Student: The target is a cupin type-2 domain-containing protein: MAETRDQGPKPFVVDIEKETLDNETFRTALWTGEQFQVTVMSIPVGGDVGHEVHTKEDQFLRLESGRGRVEMGPSKDEVTFTEEVSADWAVIVPKGTWHNIINIGDEPMKLYSIYAPPHHAHGTVHQTQADDVD

The starting binder is a nanobody: QLQLQESGPGLVKPSETLSLTCTVSGGSISSFLGYWSWIRQPPGKGLEWIGHIFGDGLTVYNPSLKNRVTISVDTSKNQFSLKLSSVTAADTAVYYCARHLGARDLGASRGQGTLVTVSS

This is the structural model for those sequences.
Amino acid sequence: MAETRDQGPKPFVVDIEKETLDNETFRTALWTGEQFQVTVMSIPVGGDVGHEVHTKEDQFLRLESGRGRVEMGPSKDEVTFTEEVSADWAVIVPKGTWHNIINIGDEPMKLYSIYAPPHHAHGTVHQTQADDVD
Amino acid sequence: QLQLQESGPGLVKPSETLSLTCTVSGGSISSFLGYWSWIRQPPGKGLEWIGHIFGDGLTVYNPSLKNRVTISVDTSKNQFSLKLSSVTAADTAVYYCARHLGARDLGASRGQGTLVTVSS
């Protein structure tokens, strides 16, 4: 197919578990609309989603496979929240919360994420984490 | 200001154990968000991740090395250490310790590196 991978803002129906498990990119935007954005992610062994804060967006993440360590806190250098997560667990990150999810398993961690409002450009694809250097 | 410094022998004989220590100053290993890593760069090659340790002692290892690697933390000395057993010439590299907040943090603190040569 020569079409964009991001199907937003058109109506869209997808097997999200299959798209998430089959994804080999660090991040691919599947659907970007006006009010939220859906991405799928694959986090390599020894990798992480990225330690950061979103000043405008709440973020929902759900693991479809793998094992993760969630860290959250009120500032860059302060952890007040940790949990281990695995398949079918959800991670809810309010805007303004410093966070990371680190792959602590021995296989890639597969997850999808919803940003509200959209965070990345329409049609974003990061093949590796290093590609996210904008 | 956080600083990391590698220390240990620069020459290790084949089949022996490579042992390095990273001393952290300007902050506490147990009080930091993020994780502490060992990485290496063999001559003429790219960086290779060896493993992570969290302040509470949880470890994650590169699967290609996991049977030979132990990373540990000593919070009383504010240090974390690498042991790599059964070394060969392929393990000759510059070894770095680092603190990671996350992959988007390209300014993550890293030591100057120490060359370890595996040679008879």
């Amino acid at each position: 197919m020569a079409e964009t991978r991001d199907q937003g803002p058109k109506p869209f129906v997808v097997d999200i578990e299959k798209e998430t498990l089959d994804n080999e990119t660090f991040r691919t935007a599947l659907w970007t609309g006006e009010q939220f954005q859906v991405t799928v992610m694959s986090i390599p062994v020894g990798g992480d989603v990225g330690h950061e804060v979103h000043t405008k967006e709440d973020q929902f993440l759900r693991l479809e496979s793998g094992r993760g360590r969630v860290e959250m806190g009120p500032s860059k250098d302060e952890v007040t929240f940790t949990e281990e997560v695995s398949a079918d667990w959800a991670v809810i990150v309010p805007k303004g919360t410093w966070h990371n999810i680190i792959n602590i398993g021995d296989e890639p961690m597969k997850l999808y994420s919803i940003y509200a409002p959209p965070h990345h450009a329409h049609g974003t694809v990061h093949q590796t984490q290093a590609d996210d250097v904008d | 200001q956080l600083q990391l410094q590698e220390s240990g022998p620069g020459l290790v004989k084949p089949s022996e154990t490579l042992s390095l220590t990273c001393t952290v100053s300007g902050g506490s290993i147990s009080s930091f968000l993020g994780y502490w890593s060992w990485i290496r760069q063999p001559p003429g090659k790219g960086l290779e991740w060896i493993g992570h340790i969290f302040g509470d002692g949880l470890t994650v290892y590169n699967p290609s090395l996991k049977n030979r690697v132990t990373i540990s933390v000593d919070t009383s000395k504010n240090q974390f250490s690498l042991k790599l057993s059964s070394v060969t010439a392929a393990d000759t590299a510059v070894y770095y310790c680092a603190r990671h907040l996350g992959a988007r943090d390209l300014g993550a603190s890293r030591g100057q590196g120490t060359l370890v040569t595996v040679s008879s």

How does it sit on the target?

Tutor: The structures, like every gain, loss or neutral effect described here, are computed estimates rather than measurements. Numbering is sequential along each chain, not by an antibody scheme.

In the binder's CDR1, Leu33 lies against target His51, Glu71 and Val79, and Tyr35 against target Asp48 and Ile102. In CDR2, Phe54, Leu58 and Val60 gather around target Ile104, while Asp56 pairs with target Arg69. CDR3 reaches target Asp48, Asn100, Gln129 and Asp132, and framework Trp49 and Pro63 cover target Val45. This design is our first baseline.

Student: What does the binder mutation R104Y do?

Tutor: Arg104 in CDR3 forms salt bridges with target Glu52 and Asp132. With tyrosine, predicted binding is essentially unchanged, so the baseline stays. The ring rests on target Gln129 and Ala130, and that packing may offset the lost charge pairing.

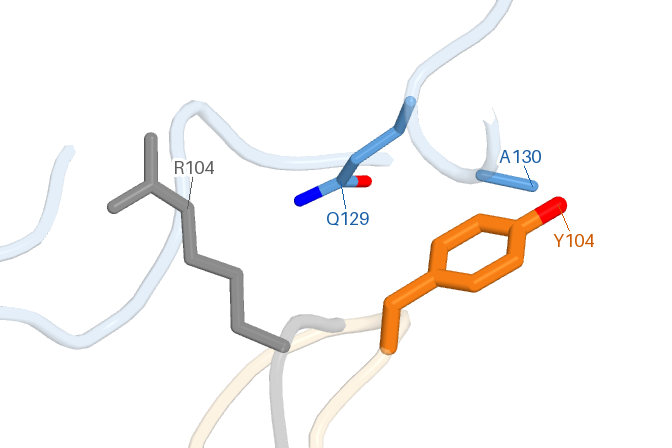
R104Y near target Gln129 and Ala130, with the old side chain overlaid in gray, the new one orange and target residues blue. The close-ups each come from a single predicted structure, whose polar contacts are dashed; some don't hold up in repeat predictions, and the text doesn't count them.

Student: What about H52T with F54K?

Tutor: In CDR2, His52 hydrogen-bonds to the backbone of target Gly46, and Phe54 covers target Arg69, Ile102 and Ile104. Predicted affinity decreases sharply, and the variant cannot be placed reliably. Lysine probably suits neither the isoleucines nor the positive arginine, though shortening residue 52 may also matter.

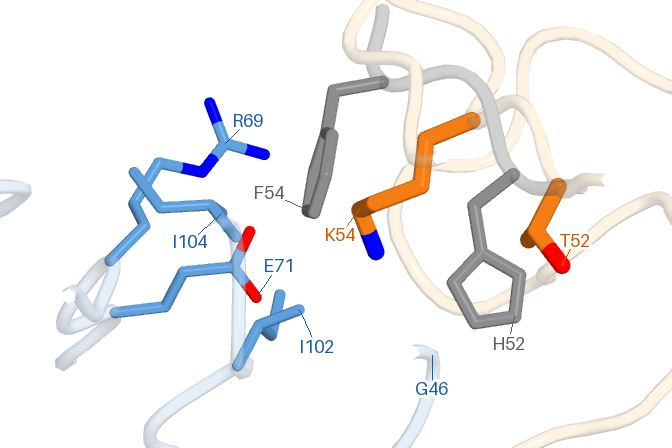
H52T and F54K beside target Gly46, Arg69, Ile102 and Ile104.

Student: And Y35I with V60H?

Tutor: Binder Tyr35 hydrogen-bonds to target Asp48 and leans on Ile102, while binder Val60 touches target Ile104. Predicted affinity stays about level, and neither mutation is kept. Isoleucine still meets target Ile102, and histidine bonds to the backbone of target Asn103 and Gly105. Binder Gly34 and His52 lose their hydrogen bonds, so gains and losses may cancel.

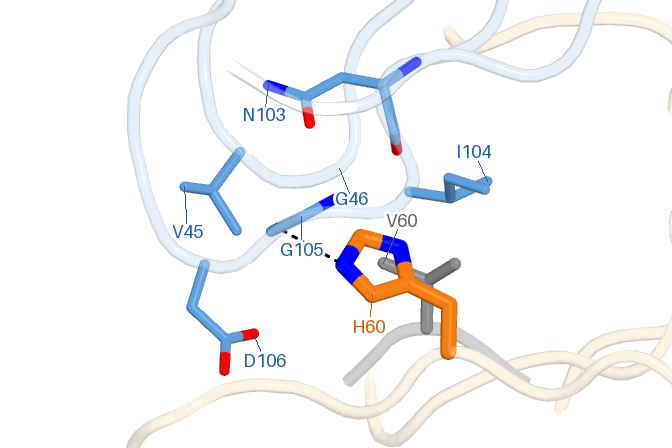
V60H with target Asn103, Ile104 and Gly105.

Student: How does F32S with Y61K fare?

Tutor: Phe32 in CDR1 has no lasting target contact, and Tyr61 in CDR2 only grazes target Val45. Predicted binding is about the same, leaving the baseline in place. Serine brushes target Val79 and lysine stays marginal, which suggests that neither adds much at the rim.

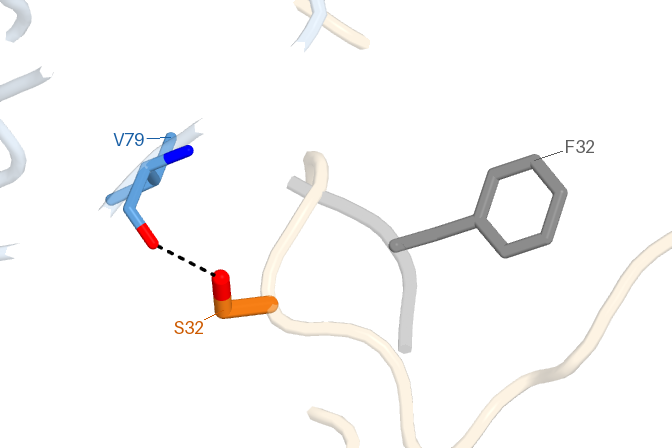
F32S near target Val79, with the old binder laid onto the new pose.

Student: What happens with F32P?

Tutor: The same uninvolved phenylalanine is replaced, and predicted binding is much stronger. This variant becomes the baseline. Proline makes only light contact with target Glu71, Val79 and Thr82. Binder Leu33 gains target Asp77 and leaves His51, while binder Tyr35 lets go of target Asp48. These contacts hardly explain so large a gain. Proline restricts the backbone, so it may hold CDR1 in a shape that fits.

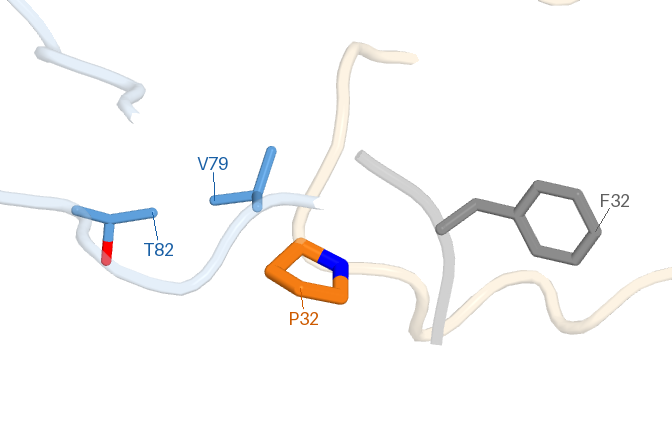
F32P near target Val79 and Thr82, with the old binder superimposed.

Student: What does V60S do from there?

Tutor: Val60 in CDR2 rests against target Ile104. Serine is expected to reduce affinity greatly, and no dependable pose emerges. A small polar group probably leaves the isoleucine poorly covered, whereas the histidine tolerated in an earlier pair has enough bulk to lie against it.

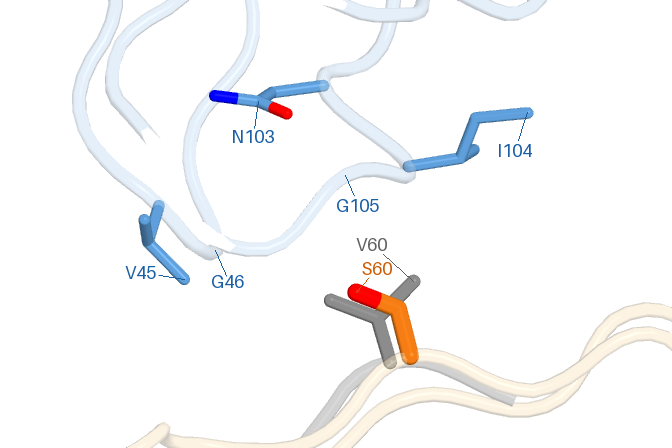
V60S among target Val45, Gly46 and Ile104.

Student: How about Y35F with A103M?

Tutor: Binder Tyr35 now touches just target Ile102, and Ala103 in CDR3 bonds through its backbone to target Asp48. Predicted binding is improved, and both mutations enter the baseline. Both contacts persist, and binder His52 makes the hydrogen bond to target Gly46 seen at the start. Shedding a hydroxyl with no target partner may suit the nonpolar surface, but methionine's share cannot be separated.

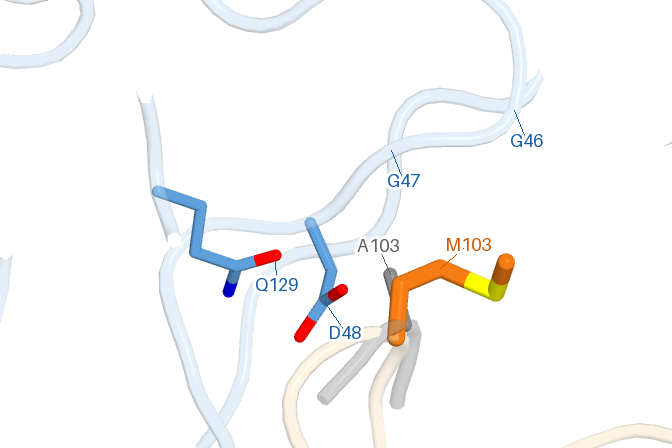
A103M beside target Gly47, Asp48 and Gln129.

Student: And L33K with M103G?

Tutor: Leu33 in CDR1 lies on target Asp77 and Val79, and binder Met103 has that backbone bond to target Asp48. The pair is computed to be strongly unfavorable. Lysine adds a salt bridge to target Asp77 and glycine keeps the backbone bond, but CDR3 loses contacts with target Lys76, Asn100 and Gln129. Glycine may loosen the loop, or lysine may fit the nonpolar valine poorly.

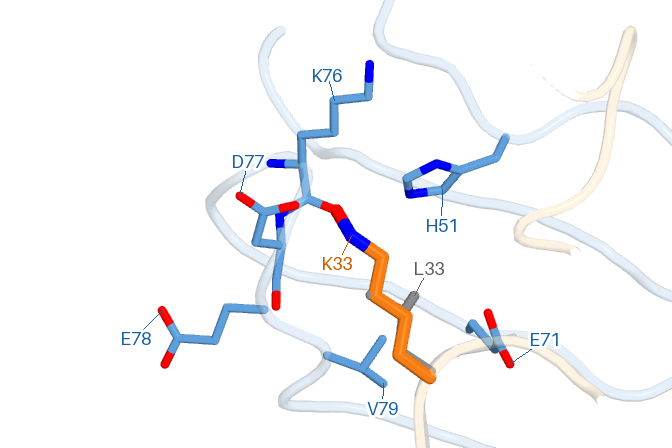
L33K facing target Asp77 and Val79.

Student: What is the effect of G34K?

Tutor: The backbone of Gly34 in CDR1 hydrogen-bonds to target Glu71. With lysine, predicted binding is far weaker. The new residue finds no stable partner despite the nearby acid, and binder Phe54 comes away from target Arg69 and Ile104. The loop may need glycine's small size or its unusual backbone angles.

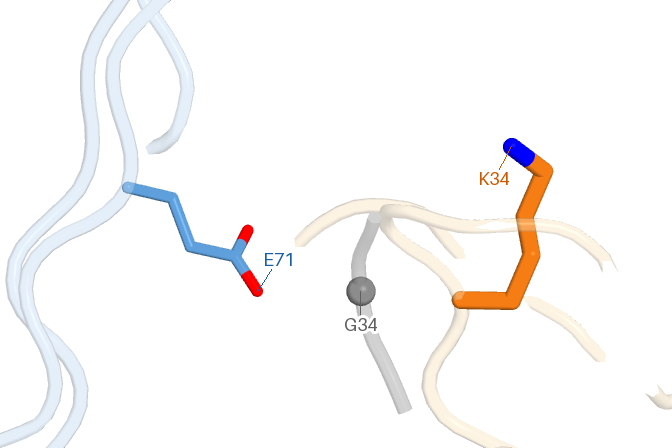
G34K next to target Glu71.

Student: What about F35P with L58S?

Tutor: Binder Phe35 and Leu58 cover target Ile102 and Ile104, respectively. Predicted affinity decreases steeply, and the binding arrangement becomes uncertain. Both mutations remove hydrophobic surface, and proline may also distort the backbone; either could be responsible.

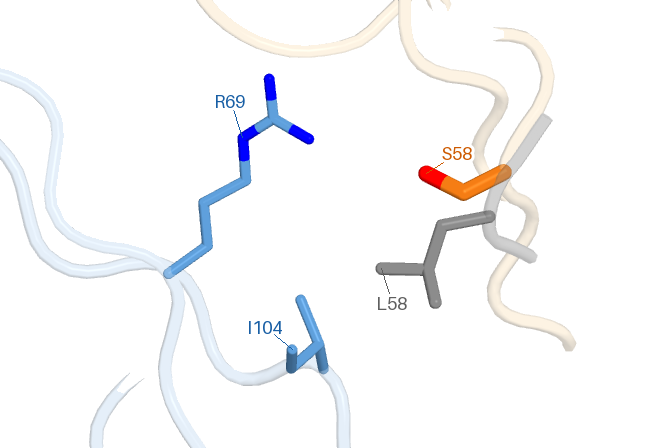
L58S near target Arg69 and Ile104.

Student: How does F35V with R104Y compare?

Tutor: Binder Phe35 sits on target Ile102. Binder Arg104 pairs with target Glu52 and Asp132 and touches Gln129. Predicted binding is greatly reduced. Valine scarcely reaches the isoleucine, while tyrosine again rests on target Gln129 and Ala130. Since R104Y alone is neutral in the starting design, the short valine is the likelier cause, although the baseline has changed since then.

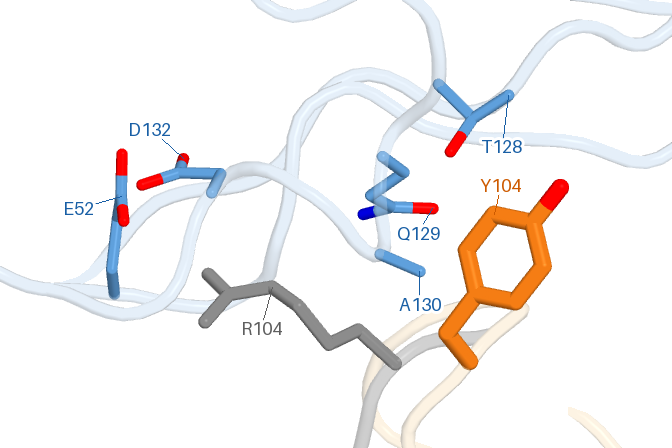
R104Y among target Glu52, Gln129, Ala130 and Asp132.

Student: And L33K with L58P?

Tutor: Binder Leu33 meets target Asp77 and Val79, and binder Leu58 meets target Ile104. This variant is computed to be highly unfavorable, with no trustworthy pose to inspect. Nonpolar packing is probably disturbed in both loops, and proline could strain CDR2.

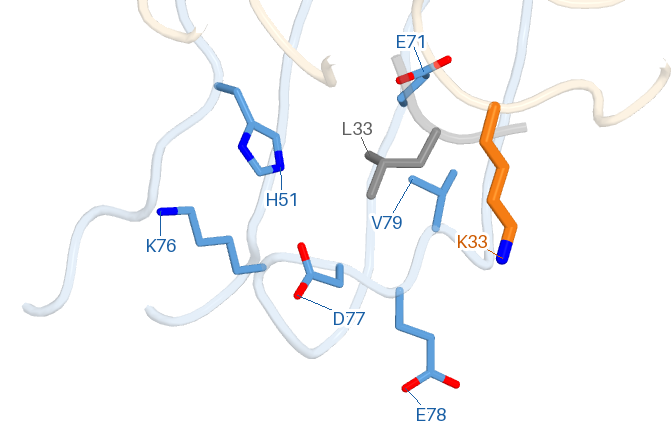
L33K with target Glu71, Asp77 and Val79.

Student: What if L33N is combined with R104F?

Tutor: That replaces the same leucine, along with the arginine that pairs with target Glu52 and Asp132. Predicted binding is much weaker. Asparagine bonds to the backbone of target Asp77 and still touches Val79, while phenylalanine lies on target Gln129 and Ala130 without salt bridges. Every polar replacement of binder Leu33 accompanies a large loss, which suggests a hydrophobic preference, but none comes alone.

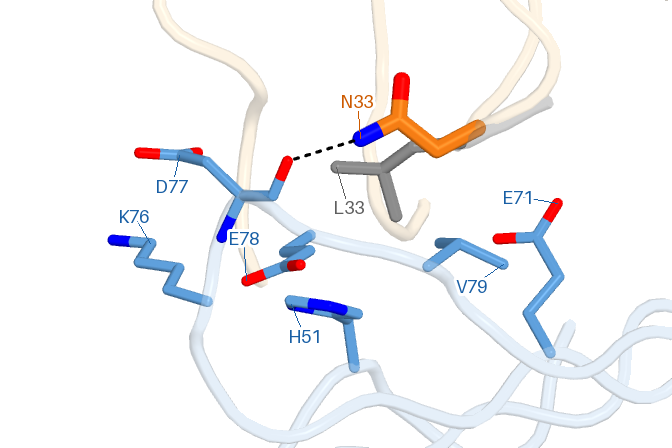
L33N beside target Asp77 and Val79.

Student: What comes of P32S with L58Y?

Tutor: Binder Pro32 skims target Glu71 and Thr82, and binder Leu58 presses on target Ile104. Together the mutations are expected to reduce affinity substantially. Tyrosine keeps the packing and adds hydrogen bonds to target Arg67 and the Ile104 backbone. Serine, however, has no persistent contact, and binder Gly34 loses its bond to target Glu71. That fits the idea that proline organizes CDR1, without ruling out a cost from tyrosine.

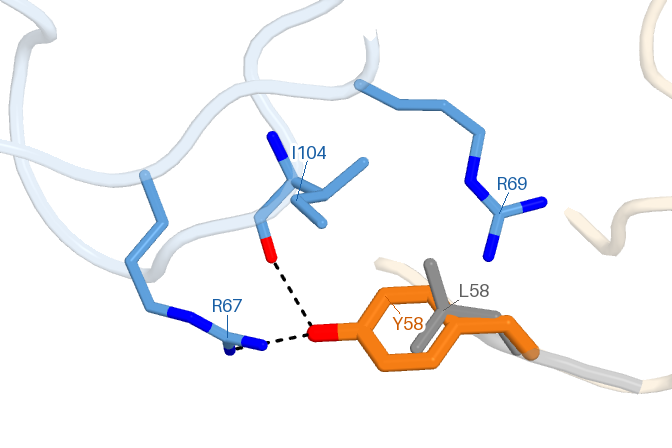
L58Y with target Arg67, Arg69 and Ile104.

Student: How about L101V with M103V?

Tutor: In CDR3, Leu101 touches target His51 and Lys76 and bonds through its backbone to target Asn100; the Met103 backbone bonds to target Asp48. Predicted binding is reduced, so the baseline holds. Binder Val103 adds packing against target Gly47 and Asp48, but binder Val101 retains only target His51. Short, branched side chains may shift the loop's backbone away from some of its partners.

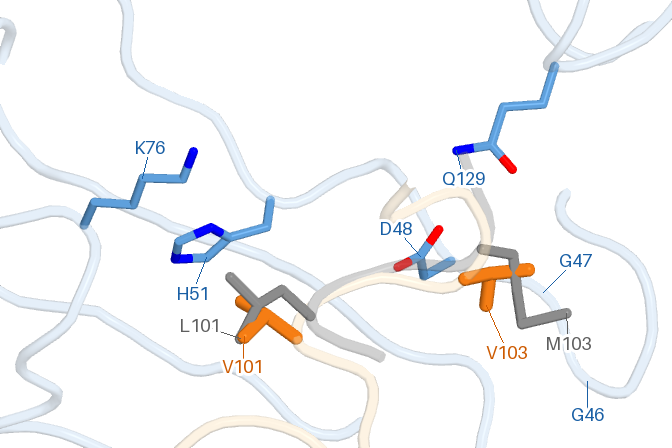
L101V and M103V among target Gly47, Asp48, His51 and Lys76.

Student: And H100L with G102S?

Tutor: Also in CDR3, His100 makes no sustained target contact, and Gly102 lightly meets target Asp48 and Asn100. Predicted affinity increases, and both mutations are carried forward. Serine hydrogen-bonds to target Asp48 and Gln129, although binder Leu101 leaves target Lys76. A small hydroxyl linking polar neighbors is a plausible explanation. Binder Leu100 stays off the target, but it could contribute by shaping the loop.

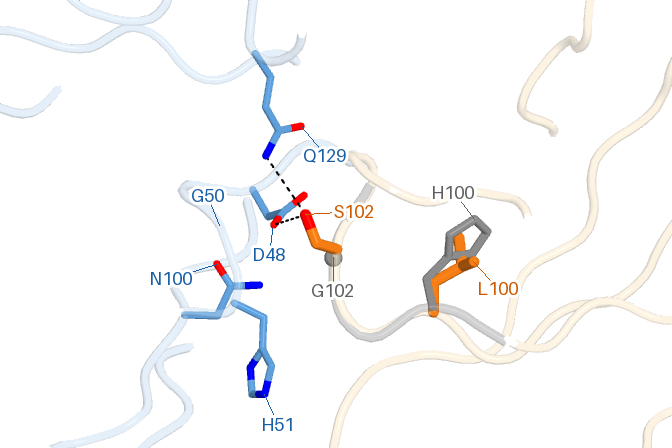
H100L and G102S with target Asp48, Asn100 and Gln129.

Student: Which design ranks best overall?

Tutor: The one carrying F32P, Y35F, H100L, G102S and A103M, whose predicted binding is much stronger than the starting design's and whose interface is modelled with confidence: QLQLQESGPGLVKPSETLSLTCTVSGGSISSPLGFWSWIRQPPGKGLEWIGHIFGDGLTVYNPSLKNRVTISVDTSKNQFSLKLSSVTAADTAVYYCARLLSMRDLGASRGQGTLVTVSS

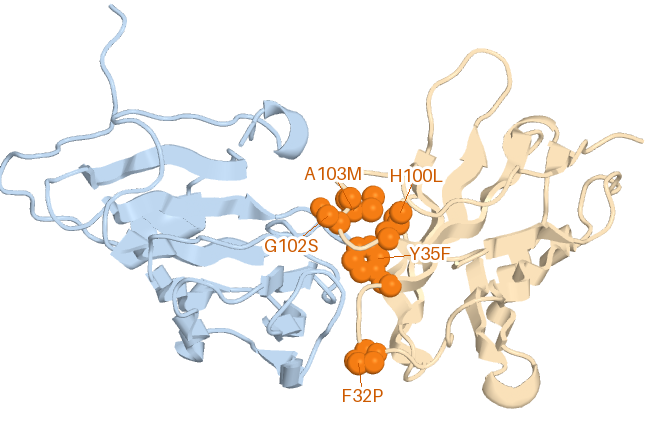
The whole final complex, with the target pale blue, the binder pale orange and side chains that differ from the start as orange spheres.

Student: So what does this target want from a binder?

Tutor: The predictions favor a hydrophobic cover over target Ile102 and Ile104, supplied by binder Phe35, Phe54, Leu58 and Val60, with binder Asp56 pairing with target Arg69 alongside. In CDR1 they favor proline at 32, the only mutation with an isolated gain, then leucine at 33 against target Val79 and glycine at 34 bonding to target Glu71.

In CDR3 they favor Leu101 against target His51, a small hydrogen-bonding side chain at 102, and backbone bonds to target Asp48 and Asn100. Binder Arg104 complements target Asp132 and Asp134, though tyrosine is tolerated there in the starting design.

They argue against lysine at binder position 34 and serine at 60. Less certainly, because those mutations come in pairs, they disfavor polar residues at 33, charge at 54, and small side chains or proline at 35 and 58. An added hydrogen bond or salt bridge is not expected to enhance affinity reliably when the surrounding fit is lost.